# Mutations in an antibody Fv against a YbjN domain protein

The surface covered by this Fv consisted mainly of β-strands, bordered by loops and part of a helix, on a YbjN domain-containing protein from Bacteroidota. All structures and outcomes here were computed by structure prediction, and binding was never measured.

Target sequence: MDLNELMKKYADHIGGQYTQYDPDHSIIIIPVSGGRFQTVLGTVKKNELYNRKLIVLHSKVCSSSTSIDYKMLLEQTAFFNYCRFVIDQNYLQIEAVAAVDTLSEDTIKEMLQEVANLADQYEMKLTGSDIH

Starting Fv: VH: EVQLVQSGAEVKKPGSSVKVSCKASGYTLSAYFTSWVRQAPGQGLEWMGVIVPNGGFINYAQKFQGRVTITADESTSTAYMELSSLRSEDTAVYYCARQSLWDPTYLQYWGQGTLVTVSS VL: NFMLTQPHSVSESPGKTVTISCTRSSGNIDLVTVQWYQQRPGSAPTTVIYENSNRPSGVPDRFSGSIDSSSNSASLTISGLKTEDEADYYCQSSEGFHSPLVFGGGTKLTVL

Computed backbone of the complex, before any changes:
């Protein structure tokens, strides 16, 4: 099944939204707990070293800042199934990467949901003044 | 060209309700967040709420909870804001705004505004 | 919940530089983004700065935005002031990227 069709099918199933705005970029809006949602960017790129297509899923957590305890975030990453923290373009993000040709339907759904859930969780922890 | 065109000015009596429309063109309405913002005469901008695509998520500012209803109709590419139990202090220009895809807190495109006057 | 505080008004002469501050009452301003909007009388707001420091197409480079994490504030700086810059300016931010939006109270810029 085509990866884009699979992501659209999953988004529709969970009450989210899939929008593709060019062949290599898509936005997936994923409902998360508490009636919130999270925006996930999907980027398809070619790995020239191994001649394979990769899907990169990432979602913003917050702007990067010297006030963030990055050591703590790195320690937390050990407990993730598919995801890692990255800093890109001054944003702290949750990211997951996989080869498109080996990706099962269940794995892409789990990756999408984990990216969204972790980004939401750490966004709330790091930016929420009312969360305590 | 992205455009947001709102319904015309309205004069309402206290206790009634108003429903302002916001017709979107140049993009798919359900793919973007649409916020509503108001501005009383001589006052600043005040965020009222947002609707998320497919109508699955709506978040209202606490001040308006219970009086505001935000909806969208993808078939007509139109978002709506309805404010009930109107009071004179609800006299304001009401704006719709489309948020950016990557930074949903950024109100990238604005409608022209709809003046709602609440008077007896 | 938090507030964004701006000066009520600022004024400066044509050709000079003005800075409008936007101070956040709680939560760290540099963990989210700040937008700046310009509004002329009778018109909808338009963006002059988004994501702290970026200019939309058509906004001249004499408009700049910055963040000062030590004072928990954002600033809009307009150099080479022109009479057409006379307007109300609003900063805007949020608690997180998917949280309710908050506007500053607005600053009336007068170009004398």
């Amino acid at each position: 099944m085509d990866l884009n069709e699979l992501m659209k099918k999953y988004a529709d199933h969970i009450g989210g939204q899939y929008t593709q705005y060019d062949p290599d970029h898509s936005i997936i809006i994923i409902p998360v707990s508490g009636g919130r949602f999270q925006t996930v960017l999907g980027t398809v790129k070619k790995n020239e070293l191994y001649n394979r297509k990769l899907i990169v899923l990432h979602s913003k957590v917050c702007s990067s800042s010297t006030s963030i305890d990055y050591k703590m975030l790195l320690e937390q990453t050990a407990f993730f199934n598919y995801c890692r923290f990255v800093i890109d373009q001054n944003y702290l993000q949750i990211e997951a990467v996989a080869a498109v040709d080996t990706l099962s339907e269940d794995t892409i759904k789990e990756m999408l949901q984990e990216v969204a859930n972790l980004a939401d969780q750490y966004e709330m922890k790091l930016t929420g003044s009312d969360i305590h | 060209e992205v455009q947001l065109v709102q319904s015309g000015a309205e004069v309402k009596k206290p206790g009634s309700s108003v429903k302002v429309s916001c017709k979107a063109s140049g993009y798919t309405l359900s793919a973007y967040f649409t916020s509503w913002v108001r501005q009383a005469p001589g006052q600043g901008l005040e965020w009222m709420g947002v609707i998320v695509p497919n109508g699955g998520f709506i978040n209202y500012a606490q001040k308006f909870q219970g009086r505001v209803t935000i909806t969208a109709d993808e078939s007509t590419s139109t978002a709506y804001m309805e404010l009930s139990s109107l009071r004179s202090e609800d006299t304001a220009v009401y704006y719709c705004a489309r948020q950016s895809l990557w930074d949903p807190t950024y109100l990238q495109y604005w409608g022209q505004g709809t003046l709602v006057t609440v008077s007896s | 919940n938090f507030m964004l505080t701006q000066p009520h008004s600022v004024s400066e002469s044509p050709g000079k530089t003005v800075t409008i501050s936007c101070t956040r009452s709680s939560g760290n301003i540099d963990l989210v983004t700040v937008q700046w909007y310009q509004q002329r009388p009778g018109s909808a707001p338009t963006t002059v700065i988004y994501e702290n420091s970026n200019r939309p197409s058509g906004v001249p480079d004499r408009f700049s935005g910055s963040i000062d994490s030590s004072s928990n504030s954002a600033s809009l700086t307009i150099s080479g002031l022109k009479t057409e810059d006379e307007a109300d300016y609003y900063c805007q931010s949020s608690e997180g990227f998917h949280s309710p939006l908050v506007f500053g109270g607005g600053t009336k810029l007068t170009v004398l």

Binder residues carry the prefix HC (heavy chain) or LC (light chain), and residues without one belong to the target. Numbering is sequential along each chain.

At the start, the heavy chain covered a hydrophobic patch of Ile27, Ile29, Phe37 and Leu41. The light chain lay over the strand from Lys60 to Ser63, nearby Tyr91, and the helix bearing Glu123 and Thr127. Each step was built on, and compared with, the best design so far, called the incumbent.

## Step 1: HC W102I

HC W102I, in CDR-H3, left predicted binding about the same. The tryptophan had rested against Ile27 and Leu41, and the smaller isoleucine kept only the hydrogen bond from its backbone to Lys60. LC His98 gained hydrogen bonds to Thr39, which may have offset the lost packing. The starting design remained the incumbent.

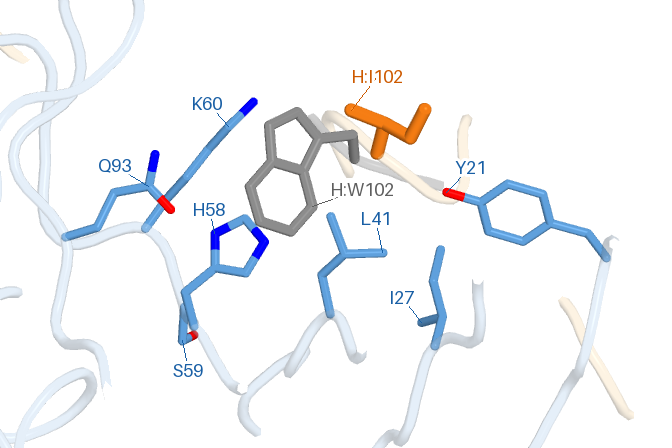
HC W102I, with the old side chain in gray, the new one in orange, and target residues including Ile27, Leu41 and Lys60 in blue. The close-ups each come from a single predicted structure, whose polar contacts are dashed; the description keeps to bonds found in a majority of the models.

## Step 2: HC F33R, HC F57M and LC F97N

Together, HC F33R, HC F57M and LC F97N made a far poorer predicted binder and were discarded. The two heavy-chain rings had both touched Phe37, while LC Phe97 in CDR-L3 had lain against Lys60, Val61, Cys62 and Tyr91. The variant could not be placed reliably on the target. Loss of hydrophobic packing on both chains was a plausible cause, with no single mutation isolated.

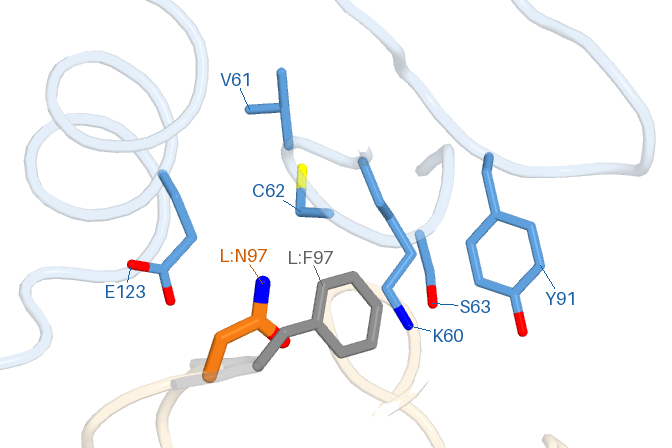
LC F97N beside target Lys60, Val61, Cys62 and Tyr91.

## Step 3: LC F97E

With LC F97E alone, the Fv was predicted to bind far worse, and the incumbent stood. No dependable complex emerged, so only the old contacts could be read. The phenylalanine had packed against Cys62 and Tyr91 while its backbone bonded to Glu123. A glutamate there would probably be partly buried near another negative charge, giving up water for little return.

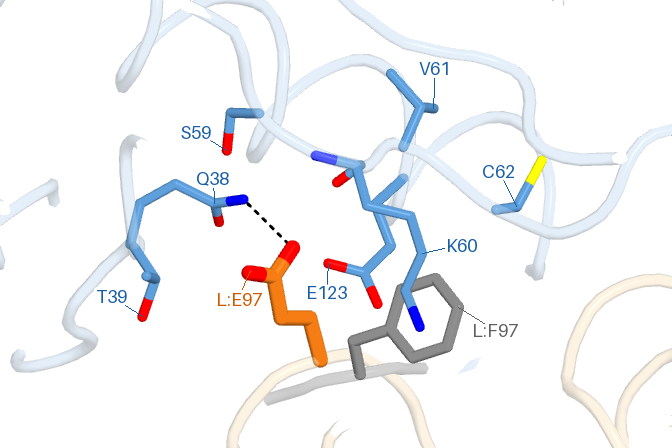
LC F97E with target Lys60, Cys62 and Glu123.

## Step 4: HC F57Y

The predicted effect of HC F57Y, in CDR-H2, was neutral, and it was not kept. Tyrosine preserved the packing against Gly35 and Phe37 but lost Arg36, while LC Glu95 picked up Ser129. The ring apparently did much the same job with or without a hydroxyl.

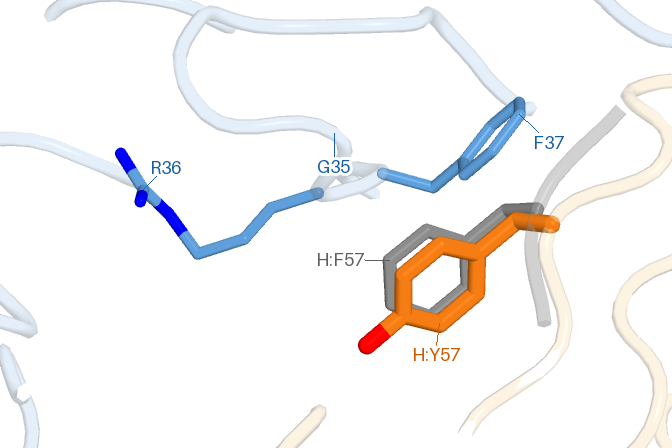
HC F57Y next to target Gly35, Arg36 and Phe37.

## Step 5: HC V52F and LC E95D

HC V52F with LC E95D ranked level with the incumbent, which stayed. In CDR-H2, the larger HC Phe52 reached Gln17 and Ile29 as well as Phe37. In CDR-L3, LC Asp95 kept its backbone bond to Thr127 and added one to Ser129. LC Glu51 also gained a salt bridge to Lys60, but HC Phe57 lost Arg36 and LC His98 lost its backbone bond to Glu123. Gains and losses may have cancelled.

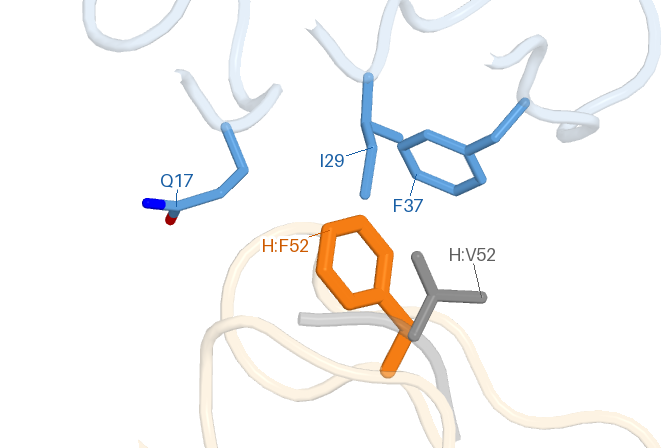
HC V52F with target Gln17, Ile29 and Phe37.

## Step 6: LC T33P

LC T33P, in CDR-L1, gave a better predicted binder and became the incumbent. Proline leaned on Tyr91 as threonine had. The differences lay in the heavy chain: HC Val52 and HC Phe57 gained Ile29 and HC Trp102 gained Ser59, while packing on Thr19, Gly35 and Arg36 was lost. Because proline restricts the backbone, it may have steadied the loop and altered how the Fv sat.

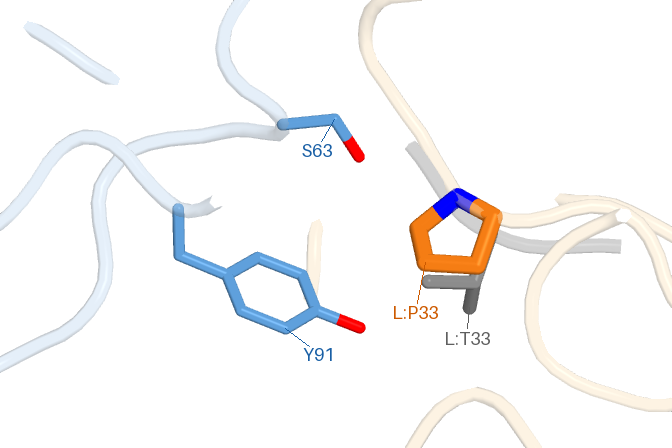
LC T33P near target Ser63 and Tyr91.

## Step 7: LC L31F, LC P33S and LC G96P

The variant carrying LC L31F, LC P33S and LC G96P was expected to be a far weaker binder and was dropped. LC Leu31 had fitted against Cys62, Ile68 and Thr127, with its backbone bonded to Ser63, and LC Gly96 had only grazed the helix. The new complex was too uncertain to interpret. Added bulk, removal of the proline beside Tyr91, or a strained CDR-L3 backbone could each have contributed.

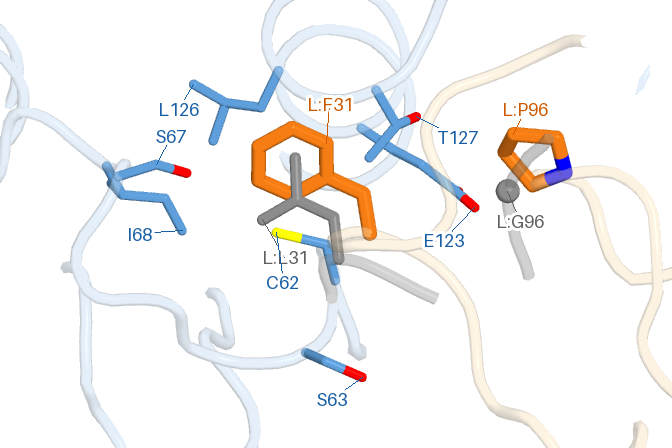
LC L31F and LC G96P with target Cys62, Ile68, Glu123 and Thr127.

## Step 8: LC N28R and LC F97I

LC N28R and LC F97I had a positive predicted effect, and both were carried forward. In CDR-L1, the long arginine hydrogen-bonded to Ser67, which asparagine had only brushed in the incumbent. LC Ile97 retained the packing on Lys60, Cys62 and Tyr91 and the backbone bond to Glu123, suggesting that this site needed a hydrophobic group but not necessarily a ring. Elsewhere, HC Phe33 gained Ile29 and LC His98 lost a bond to Thr39. The credit could not be divided between the mutations.

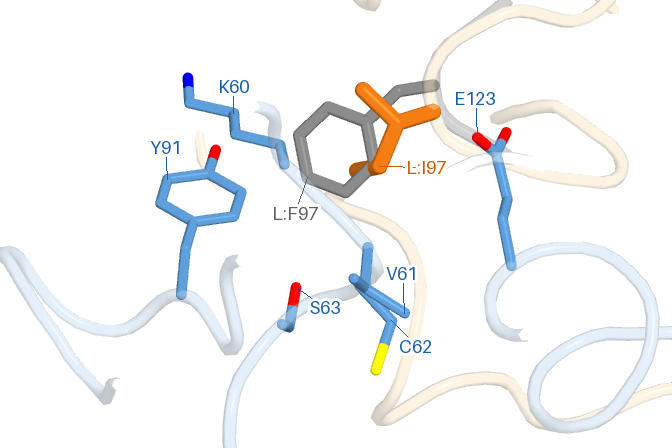
LC F97I among target Lys60, Cys62, Tyr91 and Glu123.

## Step 9: HC F57I, LC G27T and LC E51V

HC F57I, LC G27T and LC E51V ranked worse as a set and were not adopted. HC Ile57 held Phe37 but no longer reached Ile29. In CDR-L2, valine could not replace the glutamate's hydrogen bond to Tyr91, and HC Leu101 also lost Ile29 and Thr39. New packing, including LC Thr27 of CDR-L1 against Gly128, seemingly failed to make up for these losses.

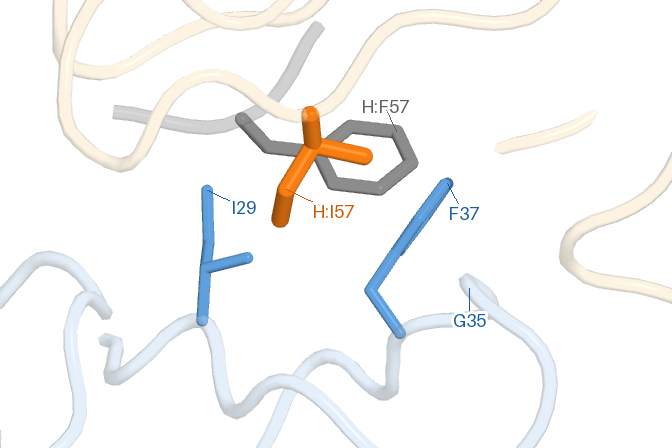
HC F57I with target Ile29, Gly35 and Phe37.

## Step 10: HC L101Q and LC L31K

The predicted effect of HC L101Q with LC L31K was strongly negative, so both leucines stayed. In CDR-H3, glutamine kept Ile27 and touched Tyr21 but gave up Ile29 and the backbone bond to Thr39. LC Lys31 still paired with the Ser63 backbone and bonded to that of Leu126, yet lost the leucine's packing on Cys62, Ile68, Leu126 and Thr127. Long polar side chains probably suited one or both of these largely nonpolar sites poorly.

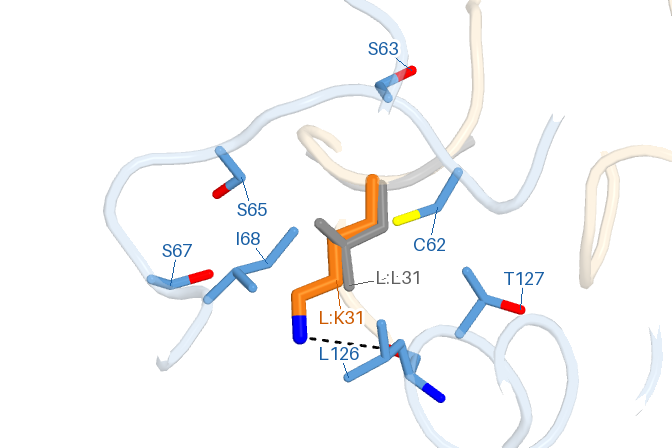
LC L31K beside target Cys62, Ser63, Ile68 and Leu126.

## Step 11: HC L101I and LC L31T

With HC L101I and LC L31T, the Fv was predicted to bind about as well as the incumbent, which was retained. Isoleucine covered both Ile27 and Ile29, though the Thr39 bond disappeared again. Threonine kept the Ser63 backbone pairing and packed only on Thr127. The full set of leucine contacts thus seemed dispensable, so the previous decline may have owed more to the lysine's charge or the glutamine's polarity.

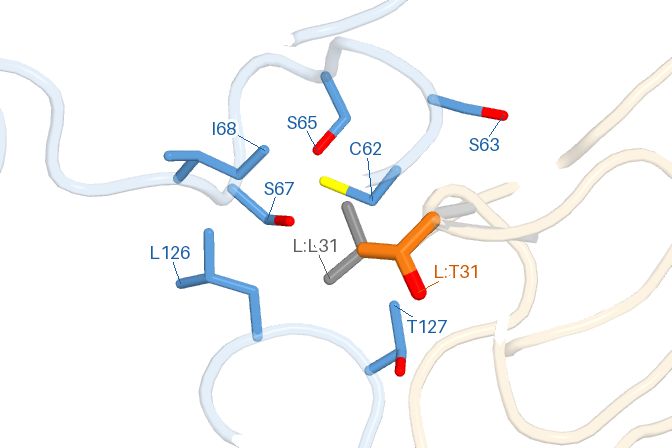
LC L31T with target Ser63, Ile68 and Thr127.

## Step 12: HC L29F, HC S100D and LC R28N

The combination of HC L29F, HC S100D and LC R28N was expected to be a stronger binder and became the incumbent. In CDR-H3, HC Asp100 packed against Tyr21 and hydrogen-bonded to it, where serine had made no lasting contact. A carboxylate is a good partner for a tyrosine hydroxyl, making this a plausible but unisolated contribution. HC Phe29 in CDR-H1, like the leucine before it, had no consistent contact with the target. Reverting to LC Asn28 gave up the Ser67 bond, while HC Asn59 gained a bond to the Gly35 backbone.

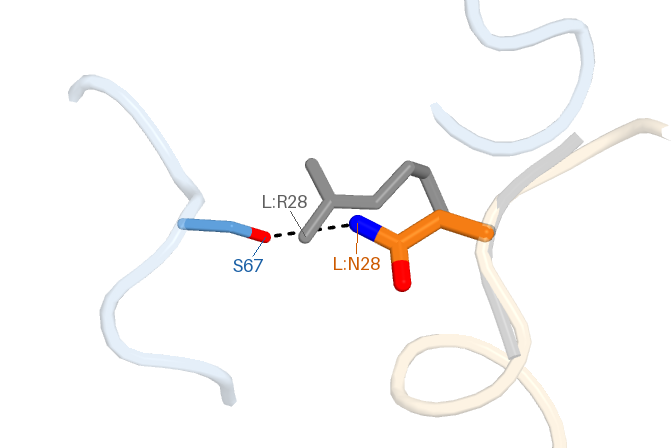
LC R28N next to target Ser67.

## Step 13: HC W102I and LC H98L

HC W102I paired with LC H98L ranked far worse and was rejected. The tryptophan had by now spanned Tyr21, Ile27, Leu41 and His58 through Lys60, whereas isoleucine kept only its backbone bond to Lys60. In CDR-L3, LC His98 had hydrogen-bonded to Gln38, Thr39, Glu123 and the Phe37 backbone, but leucine merely rested on Gln38. Since HC W102I alone had been neutral in step 1, the lost histidine network was the likelier cause, although the tryptophan may have mattered more in this background.

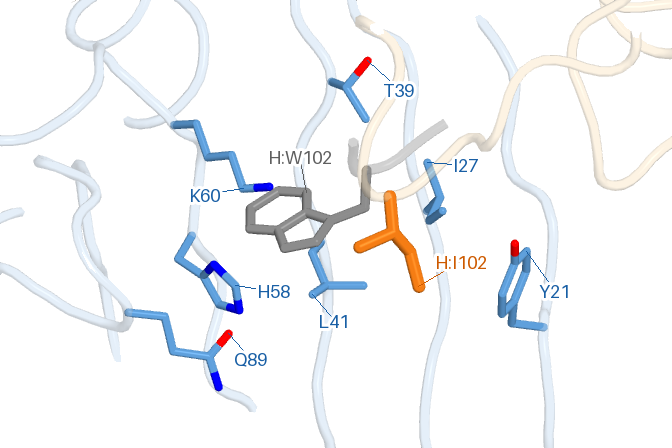
HC W102I among target Tyr21, Ile27, Leu41, His58 and Lys60.

## Step 14: HC S30R

HC S30R, in CDR-H1, made no appreciable difference to predicted binding and was not kept. Serine and arginine both only skimmed Thr19, so the added charge probably stayed in solvent at the rim of the interface.

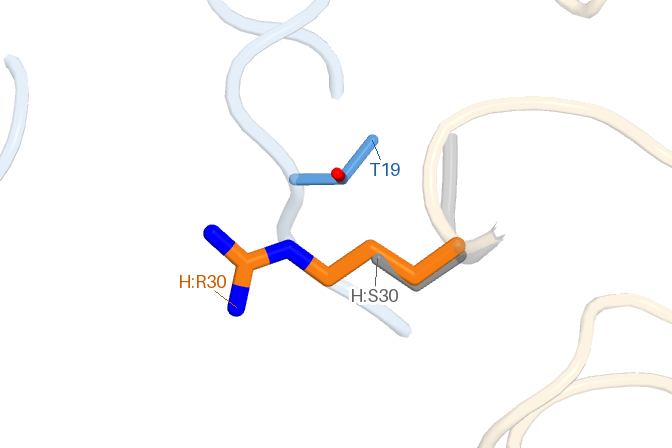
HC S30R near target Thr19.

## Step 15: HC F57Y, HC D103N and LC I97L

HC F57Y, HC D103N and LC I97L produced a poorer predicted binder, leaving the incumbent in place. HC Tyr57 and LC Leu97 kept their predecessors' contacts, adding a bond to the Gly15 backbone and packing on Val61, respectively. In CDR-H3, neutral HC Asn103 reduced a salt bridge with Lys60 to a hydrogen bond. The lost charge pairing was a reasonable suspect, but HC Asn59 also left Gly35 and HC Pro104 left Phe37.

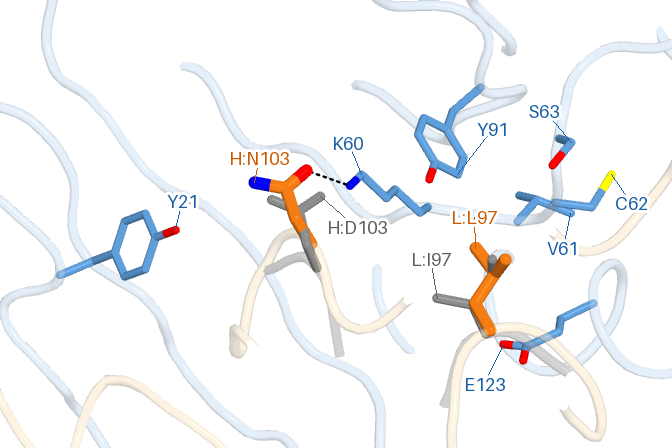
LC I97L and HC D103N with target Lys60, Val61, Cys62 and Tyr91.

## Step 16: HC F33W, HC N54S and HC D100T

With HC F33W, HC N54S and HC D100T, the Fv was predicted to bind far worse, and none was retained. In CDR-H1, HC Phe33 had packed on Ile29 and Phe37, whereas tryptophan, perhaps too bulky, made only glancing contact with Thr39. HC Thr100 lost the aspartate's hold on Tyr21. HC Ser54 in CDR-H2 stayed marginal to Gln17, so the other two mutations seemed likelier causes.

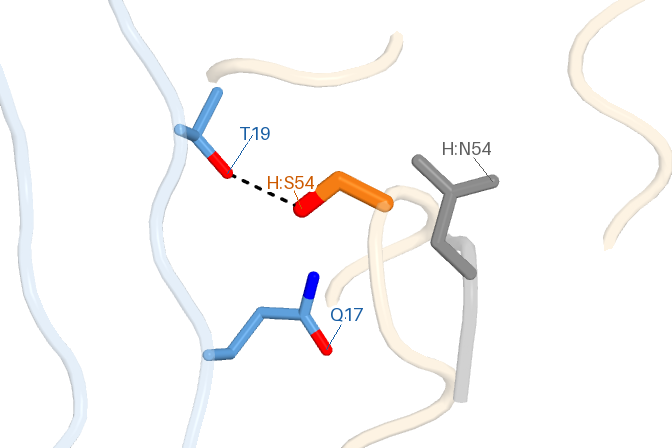
HC N54S near target Gln17 and Thr19, with the old binder overlaid on the new pose.

## The final incumbent

The best design overall was that of step 12. It differed from the start by HC L29F, HC S100D, LC T33P and LC F97I, and was a far better predicted binder, with a confidently modelled interface.

Final Fv: VH: EVQLVQSGAEVKKPGSSVKVSCKASGYTFSAYFTSWVRQAPGQGLEWMGVIVPNGGFINYAQKFQGRVTITADESTSTAYMELSSLRSEDTAVYYCARQDLWDPTYLQYWGQGTLVTVSS VL: NFMLTQPHSVSESPGKTVTISCTRSSGNIDLVPVQWYQQRPGSAPTTVIYENSNRPSGVPDRFSGSIDSSSNSASLTISGLKTEDEADYYCQSSEGIHSPLVFGGGTKLTVL

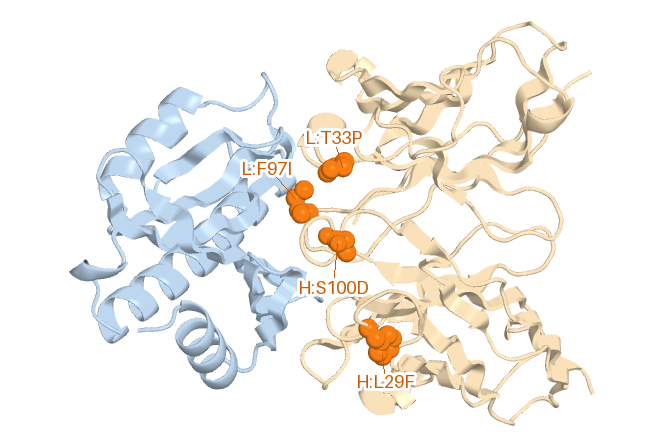
The whole final complex, with the target in pale blue, the binder in pale orange and side chains that differ from the start as orange spheres.

## What the target wants from a binder

The predictions favored hydrophobic cover over Ile27, Ile29 and Phe37, supplied by phenylalanines at HC 33 and HC 57 and leucine at HC 101. Tyrosine at HC 57 and isoleucine at HC 101 were tolerated. Near Cys62 and Tyr91, they favored a hydrophobic residue such as isoleucine or phenylalanine at LC 97, and proline at LC 33, the only improvement isolated by a single mutation. LC 31 paired with the Ser63 backbone and accommodated leucine or threonine.

The favored polar contacts were LC His98 with Gln38, Thr39 and Glu123, HC Asp100 with Tyr21, HC Asp103 with Lys60, and LC Glu51 with Tyr91, although each was changed only alongside other positions. HC Trp102 packed broadly, but its necessity remained uncertain.

The clearest thing to avoid was glutamate at LC 97. Grouped mutations also argued against polar or charged replacements at HC 33 and HC 101, extra bulk at HC 33, lysine or phenylalanine at LC 31, and leucine at LC 98. Added contacts alone did not reliably improve predicted binding.